# Minibinder mutations against a Ruegeria ATP-binding protein

Target, an ATP-binding protein from Ruegeria: MRAVWPMDQKVTFQMLKAEIQLANTLSAVPGLLDQLDRTLAAMDVPDADAFQVKLALEELITNAINYGFDAGQTSQLEVALQRQNEDLICELRDHGRIFNPLDVVEPDVTLDVDHRKVGGLGVFFVRQVMDDVSYERAGNMNVMRLRKTLGREGE

Starting minibinder: MEELAEILREVKEEVIEMIKEELGEEEYEKYKSLIGSLEKMSKNVKEALIFFITLAMIVRRRRRYRQQ

A model of the two together, with the target as the first chain:
């Protein structure tokens, strides 16, 4: 009955946008990572790119959870994902205190271990695996925006 | 720069063993590709060292997700 299903043309269904919410607690992060795996696969993001994006988002999310809120403060974070051709655009949004992690000084691994800043290591990693990283305070919301051109992992 | 290069070799070996011990051989295969990419992207020994230290932090932090 080929005449009854117009999908006989090889149409690939690809998710182009997704939004994920999570609580501002470390216990919510495993669920976020599982959902990122499914979402990035549905967006047809190559496995190597998806893995790097997942790690970069994990770094930024744990940073926002650890530094953006007082103890006992409950809130939600949002991760917005959008695929535009060969670019993946990610946004992390939170309503925590004003904090731009990109202002952290680049770590110097030759310095005394006691003077190393942990947050600088994660941000340096994010900057290296993503093609663009920016921060904006939009009203009462922190917005981190990341962009990765997909398909370059082999070289 | 022998000191930093030797530190990198030792850190790389430790991180690889930690990933295998914490996550198992099957999960480690996902990190093999990442490790190769990070080494290619690294401009110098310092950048490579930072990547491996960050990987160690990521793997160790995941224990805390379960502990609450």
């Amino acid at each position: 009955m080929r005449a009854v299903w117009p999908m006989d043309q090889k149409v690939t269904f690809q998710m182009l946008k997704a939004e994920i919410q999570l609580a501002n607690t470390l216990s919510a992060v495993p669920g976020l990572l599982d959902q990122l795996d499914r979402t990035l696969a549905a967006m047809d993001v190559p496995d190597a790119d998806a893995f790097q994006v997942k790690l970069a988002l994990e770094e930024l999310i744990t940073n926002a959870i650890n530094y953006g809120f007082d103890a006992g403060q409950t809130s939600q974070l949002e991760v917005a994902l959008q695929r535009q051709n060969e670019d993946l655009i990610c946004e992390l949004r939170d309503h925590g205190r004003i904090f731009n992690p990109l202002d952290v000084v680049e770590p110097d691994v030759t310095l005394d271990v006691d003077h190393r800043k942990v947050g600088g290591l994660g941000v340096f990693f994010v900057r290296q695996v993503m093609d663009d990283v920016s921060y904006e305070r939009a009203g009462n919301m922190n917005v981190m925006r990341l962009r990765k051109t997909l398909g370059r992992e082999g070289e | 720069m022998e000191e930093l290069a030797e530190i990198l070799r030792e850190v790389k070996e430790e991180v690889i063993e930690m990933i295998k011990e914490e996550l198992g051989e099957e999960e480690y295969e996902k990190y093999k590709s990442l490790i190769g990419s990070l080494e290619k992207m690294s401009k110098n020994v310092k950048e490579a060292l930072i990547f491996f230290i960050t990987l160690a932090m990521i793997v160790r932090r995941r224990r805390r997700y379960r502990q609450q």

All structures and effects on binding here are computed predictions, untested by experiment.

1. The first candidate carried the binder mutations I50→W + I58→V. I50 had touched target V109, L121 and F124, and I58 target L55 and E59. Predicted affinity was lower than for the starting design, with no reliable binding pose. Tryptophan may have crowded its site, or valine left a gap.

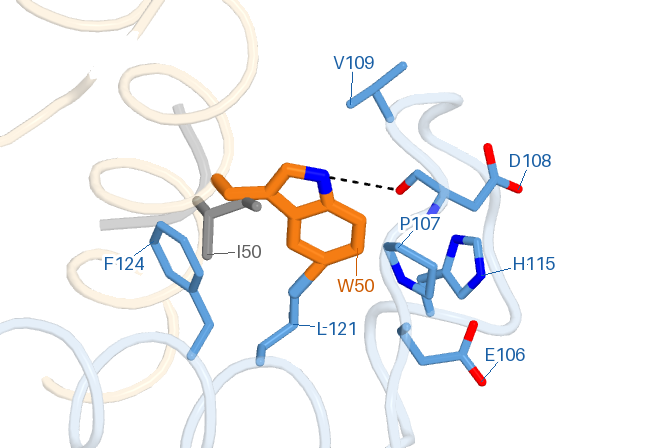
I50→W beside target V109, L121 and F124, with the old side chain gray, the new one orange and target residues blue. The close-ups each come from a single predicted structure, whose polar contacts are dashed; only those that persist from model to model count as bonds in the text.

2. M57→R + R62→V replaced a methionine lying against target L121 and an arginine salt-bridged to target E58. The pair was predicted to weaken binding. Its placement was uncertain, leaving the cause open.

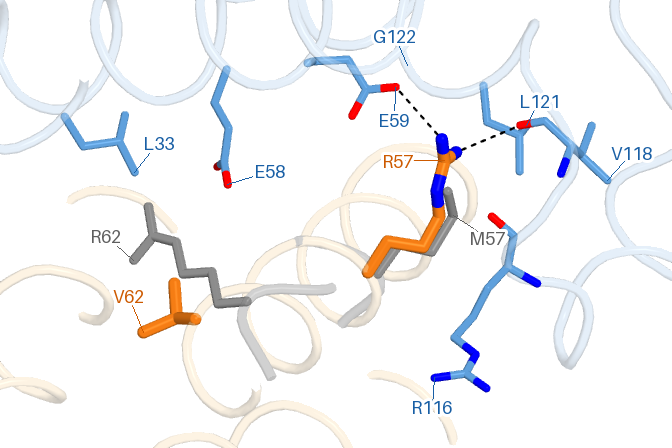
M57→R + R62→V near target E58, E59 and L121.

3. In L49→R + Y65→L, the old leucine had grazed target V109, while the tyrosine had contacted target L26, V29, P30 and T62 and hydrogen-bonded to target E58. A predicted loss followed, without a dependable pose. Leucine cannot make that hydrogen bond, which may have contributed.

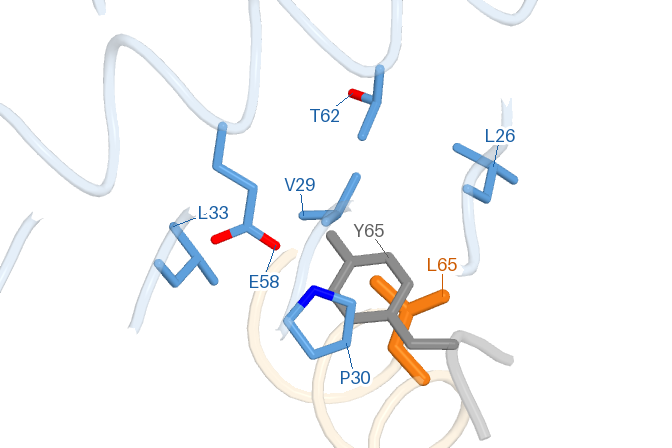
Y65→L near target V29, P30 and E58.

4. S37→K + M57→R changed a serine that brushed target Q52 and E153, and the methionine against target L121. Predicted affinity was higher, making this the best design so far. K37 hydrogen-bonded to target Q52 and formed a salt bridge with target E153, despite target K148 nearby. R57 paired with target E59. Complementary charges plausibly helped, and the return of R57 cast suspicion on V62 in candidate 2.

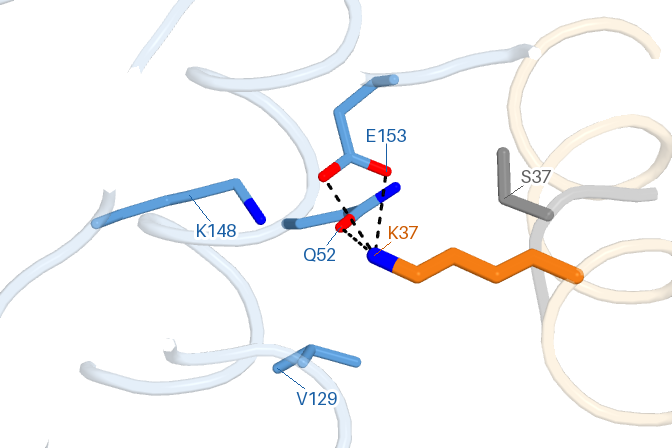
S37→K among target Q52, K148 and E153.

5. Next came E27→K + R61→K + R62→K + Q68→F. E27 had skimmed target F51, and Q68 had touched target S27. Both arginines had paired with target E58, and R61 also reached target E59 and T62. Predicted affinity fell sharply and the pose became unreliable. Lysine keeps the charge but may not reproduce arginine's hydrogen-bond geometry.

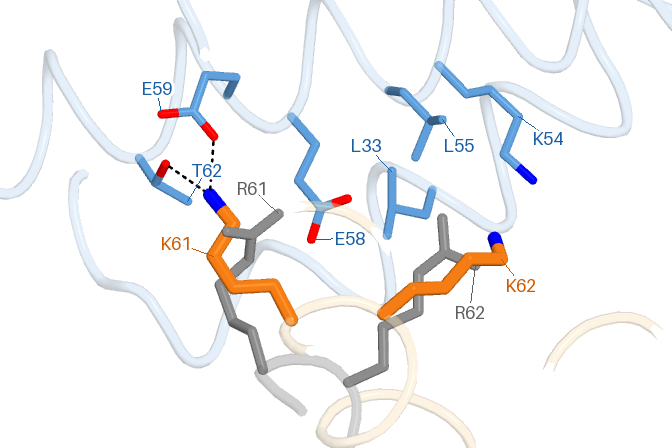
R61→K + R62→K near target E58, E59 and T62.

6. T54→Q + R61→M altered a threonine against target F125 and the arginine bridging target E58 and E59. The result was a large predicted loss, with no settled pose. Methionine cannot form salt bridges, and glutamine may have been too long for position 54.

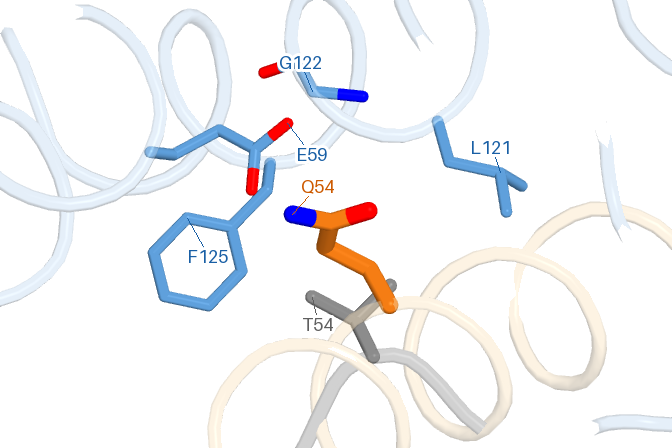
T54→Q near target L121, G122 and F125.

7. Before E47→Q + I50→A, both residues touched target F124, and I50 also met target P107, V109 and L121. Predicted affinity was essentially unchanged, and the mutations were not kept. Q47 and A50 both still touched target F124, suggesting that isoleucine's wider reach was dispensable.

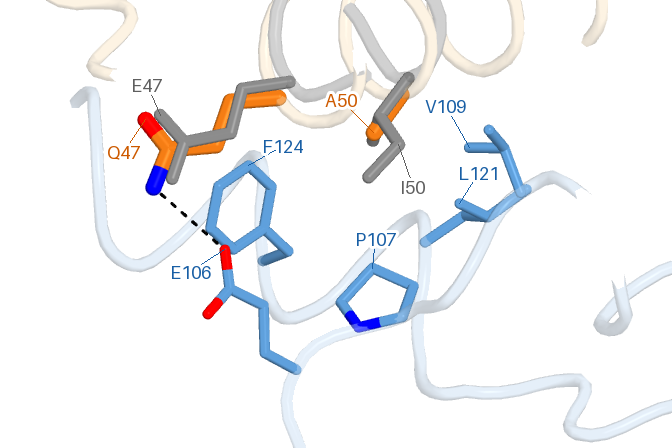
E47→Q + I50→A near target V109, L121 and F124.

8. This candidate combined I50→M + F51→I + R57→L + I58→W. Binder I50 and F51 had flanked target F124, R57 had paired with target E59, and I58 had touched target L55 and E59. The combination was predicted to weaken binding greatly. No trustworthy pose emerged, though crowding by W58 was one possible cause.

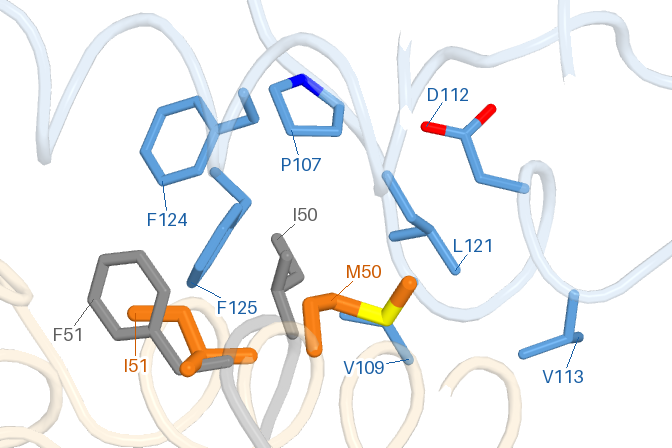
I50→M + F51→I overlaid on the earlier design's pose, near target L121, F124 and F125.

9. K30→L + K37→E replaced one lysine resting on target F51 and another engaging target Q52 and E153. Predicted binding held about level, so both lysines stayed. L30 touched target D47 and F51, while E37 kept the hydrogen bond to target Q52 but lost the salt bridge. Either that bridge mattered little or leucine compensated.

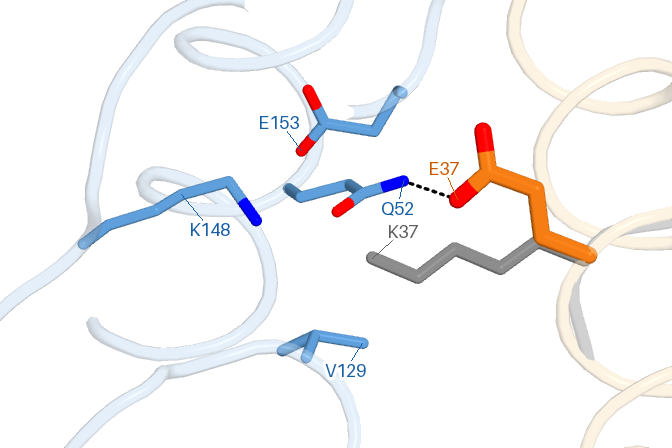
K37→E among target Q52, K148 and E153.

10. In K30→Y + S33→L + L34→F + R57→L, K30 had touched target F51, and S33 had no stable contact. L34 had met target F51, Q52 and F125, and R57 target E59. Predicted affinity was much lower, and the binder could not be placed reliably. The larger rings may have fitted poorly around target F51.

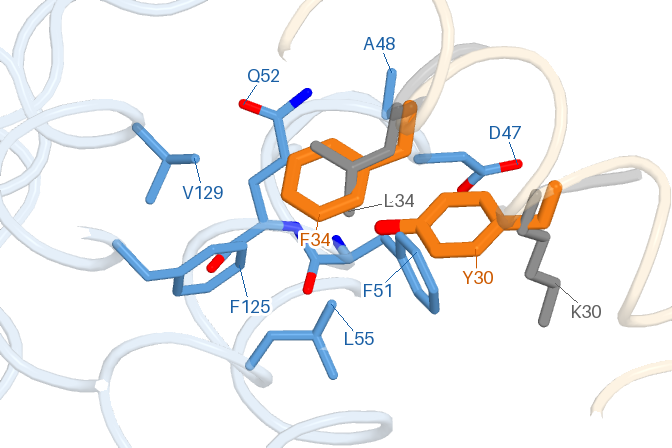
K30→Y + L34→F overlaid on the earlier design's pose, near target F51, Q52 and F125.

11. Y31→H + K37→Y exchanged a tyrosine against target F51 and the lysine engaging target Q52 and E153. This gave a predicted loss and an uncertain pose. Since position 37 had tolerated glutamate, tyrosine's bulk or the smaller, more polar H31 seemed likelier causes than lost charge.

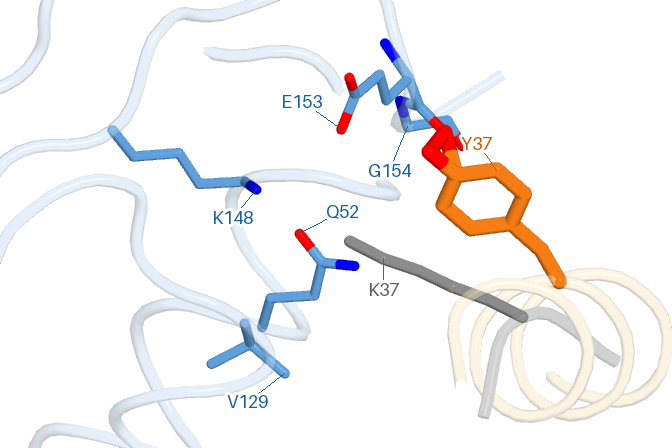
K37→Y near target Q52, K148 and E153.

12. Y31→A + R57→S shortened side chains that had reached target F51 and E59, respectively. Predicted affinity dropped steeply, with no convincing pose. Giving up aromatic contact and a salt bridge together was a plausible explanation.

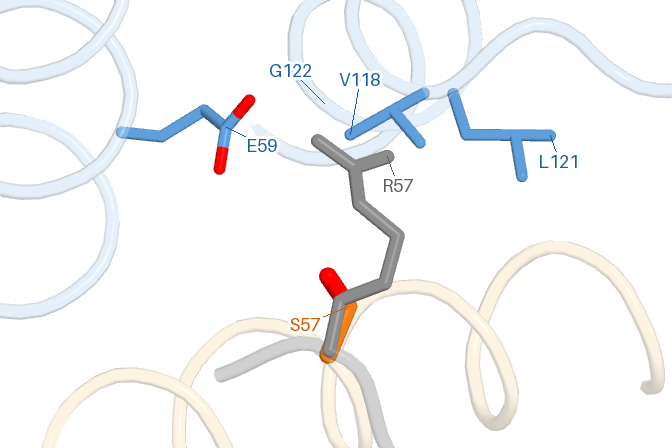
R57→S near target E59, V118 and L121.

13. L55→V + Y65→Q changed a leucine at the edge of target F125 and the tyrosine that covered target V29 and P30 and hydrogen-bonded to target E58. A large loss was predicted, and the pose was doubtful. Glutamine can hydrogen-bond but lacks the ring's broad surface, which may have mattered.

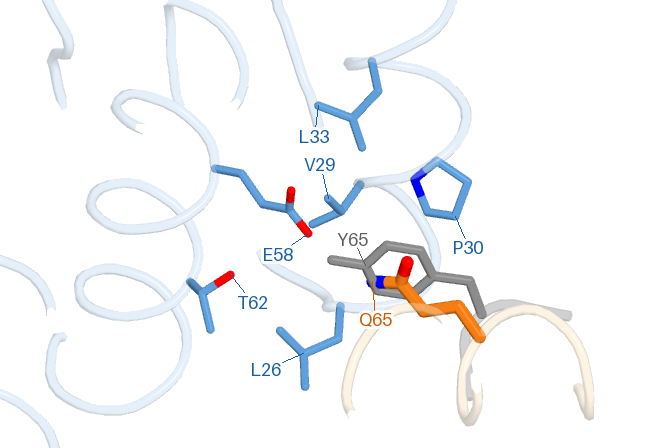
Y65→Q near target V29, P30 and E58.

14. The mutations were K30→Q + K46→E + F51→L + R62→F. K30 had touched target F51, K46 target V109, and binder F51 target F124 and Q128, while R62 had paired with target E58. A large predicted gain made this the best design so far. Q30 and E46 kept the old contacts, L51 added target F125, and F62 lay against target L33, L55 and E58. Better nonpolar packing probably outweighed the lost salt bridges at positions 62 and 57, though no mutation was tested alone.

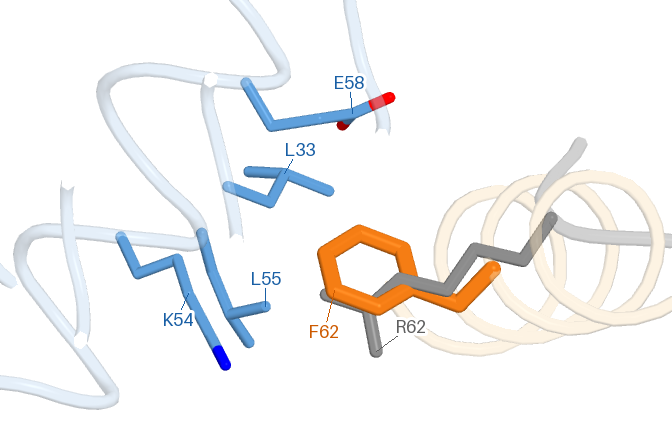
R62→F among target L33, K54, L55 and E58.

15. E46→F + Y65→P replaced a glutamate touching target V109 and the tyrosine contacting target V29, P30, L33 and E58. The pair was predicted to weaken binding severely, and no clear pose was found. Proline removes the ring and hydroxyl and probably disturbed the helix.

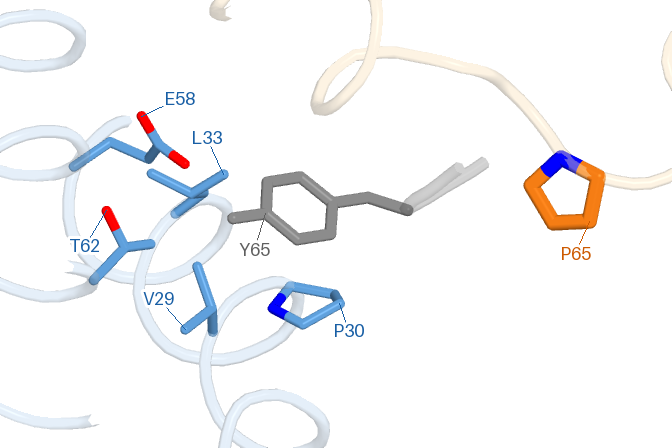
Y65→P overlaid on the earlier design's pose, near target V29, P30 and E58.

16. In F52→M + T54→V, the phenylalanine had no lasting target contact, while the threonine touched target F125 and hydrogen-bonded to the backbone of target L121. Predicted affinity rose, and both mutations were carried forward. M52 also stayed clear of the target, whereas V54 nestled against target L121, G122 and F125. A nonpolar group of threonine's size seemed to suit this site better than the hydroxyl.

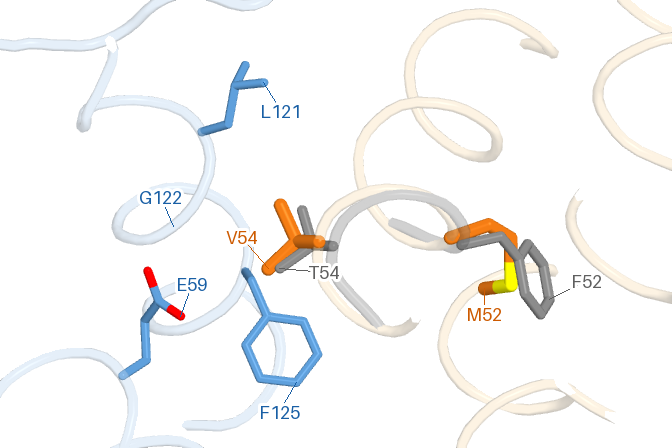
F52→M + T54→V, shown with target L121, G122 and F125.

17. Q30→L + K32→L changed a glutamine on target F51 and a lysine without a regular target partner. The pair was predicted to strengthen binding and became the best design so far. L30 touched target A48 as well as F51, plausibly covering more nonpolar surface. Contacts revealed no role for L32.

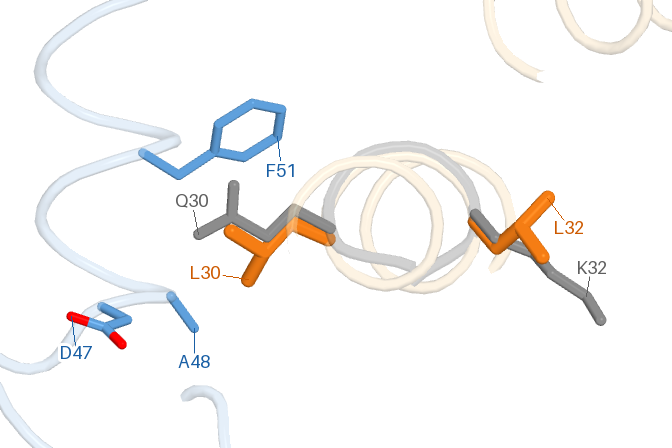
Q30→L + K32→L, shown with target D47, A48 and F51.

18. L30→K + R61→N replaced the leucine on target A48 and F51 and the arginine paired with target E58 and E59. Predicted affinity was lower. K30 retained only target F51, and N61 hydrogen-bonded to target E58 without either salt bridge. Both reductions could have contributed.

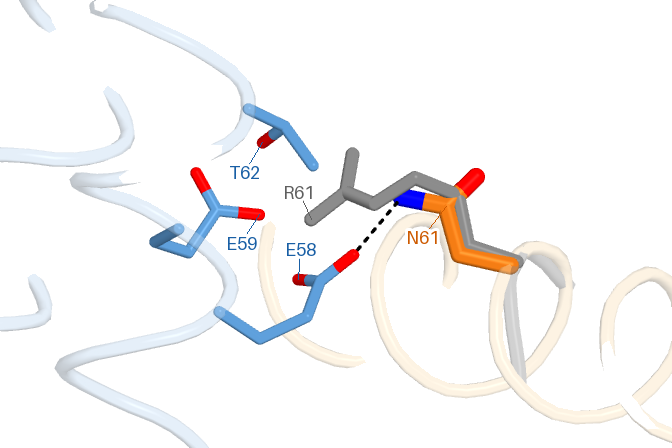
R61→N near target E58, E59 and T62.

Candidate 17 was the best overall, with a confidently modeled interface and much higher predicted affinity than the starting design. Its sequence: MEELAEILREVKEEVIEMIKEELGEEEYELYLSLIGKLEKMSKNVEEALILMIVLARIVRRFRRYRQQ

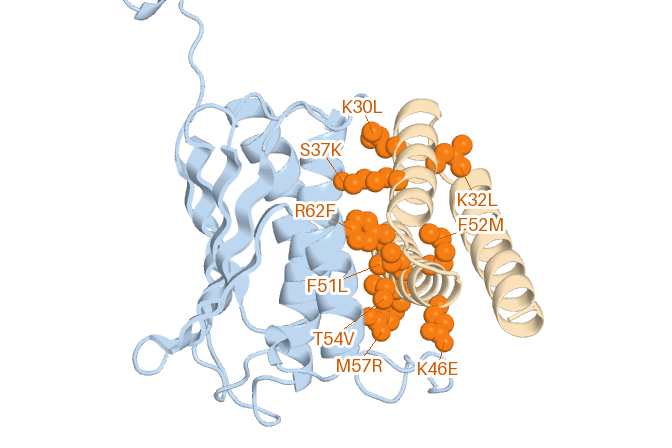
The final complex, with the target pale blue, the binder pale orange and side chains that differ from the start as orange spheres.

The predictions favored a largely nonpolar face on the binder's second and third helices. L30, Y31 and L34 surrounded target F51. L51, V54, L55 and I58 gathered around target F125, with small, nonpolar valine preferred beside target G122. Aromatic F62 covered target L33 and L55, while Y65 combined a ring against target V29 and P30 with a hydrogen bond to target E58.

Among polar contacts, the predictions favored keeping R61 opposite target E58 and E59. R57 also stayed, ending against target V118 with a hydrogen bond to the backbone of target V113. Position 37 accepted either lysine or glutamate beside target Q52, and position 50 tolerated alanine.

Every candidate that replaced Y31, R57, R61 or Y65 had lower predicted affinity, as did those with tryptophan at 50 or 58 or glutamine at 54. The predictions favored avoiding these changes, although each was tested only alongside other mutations.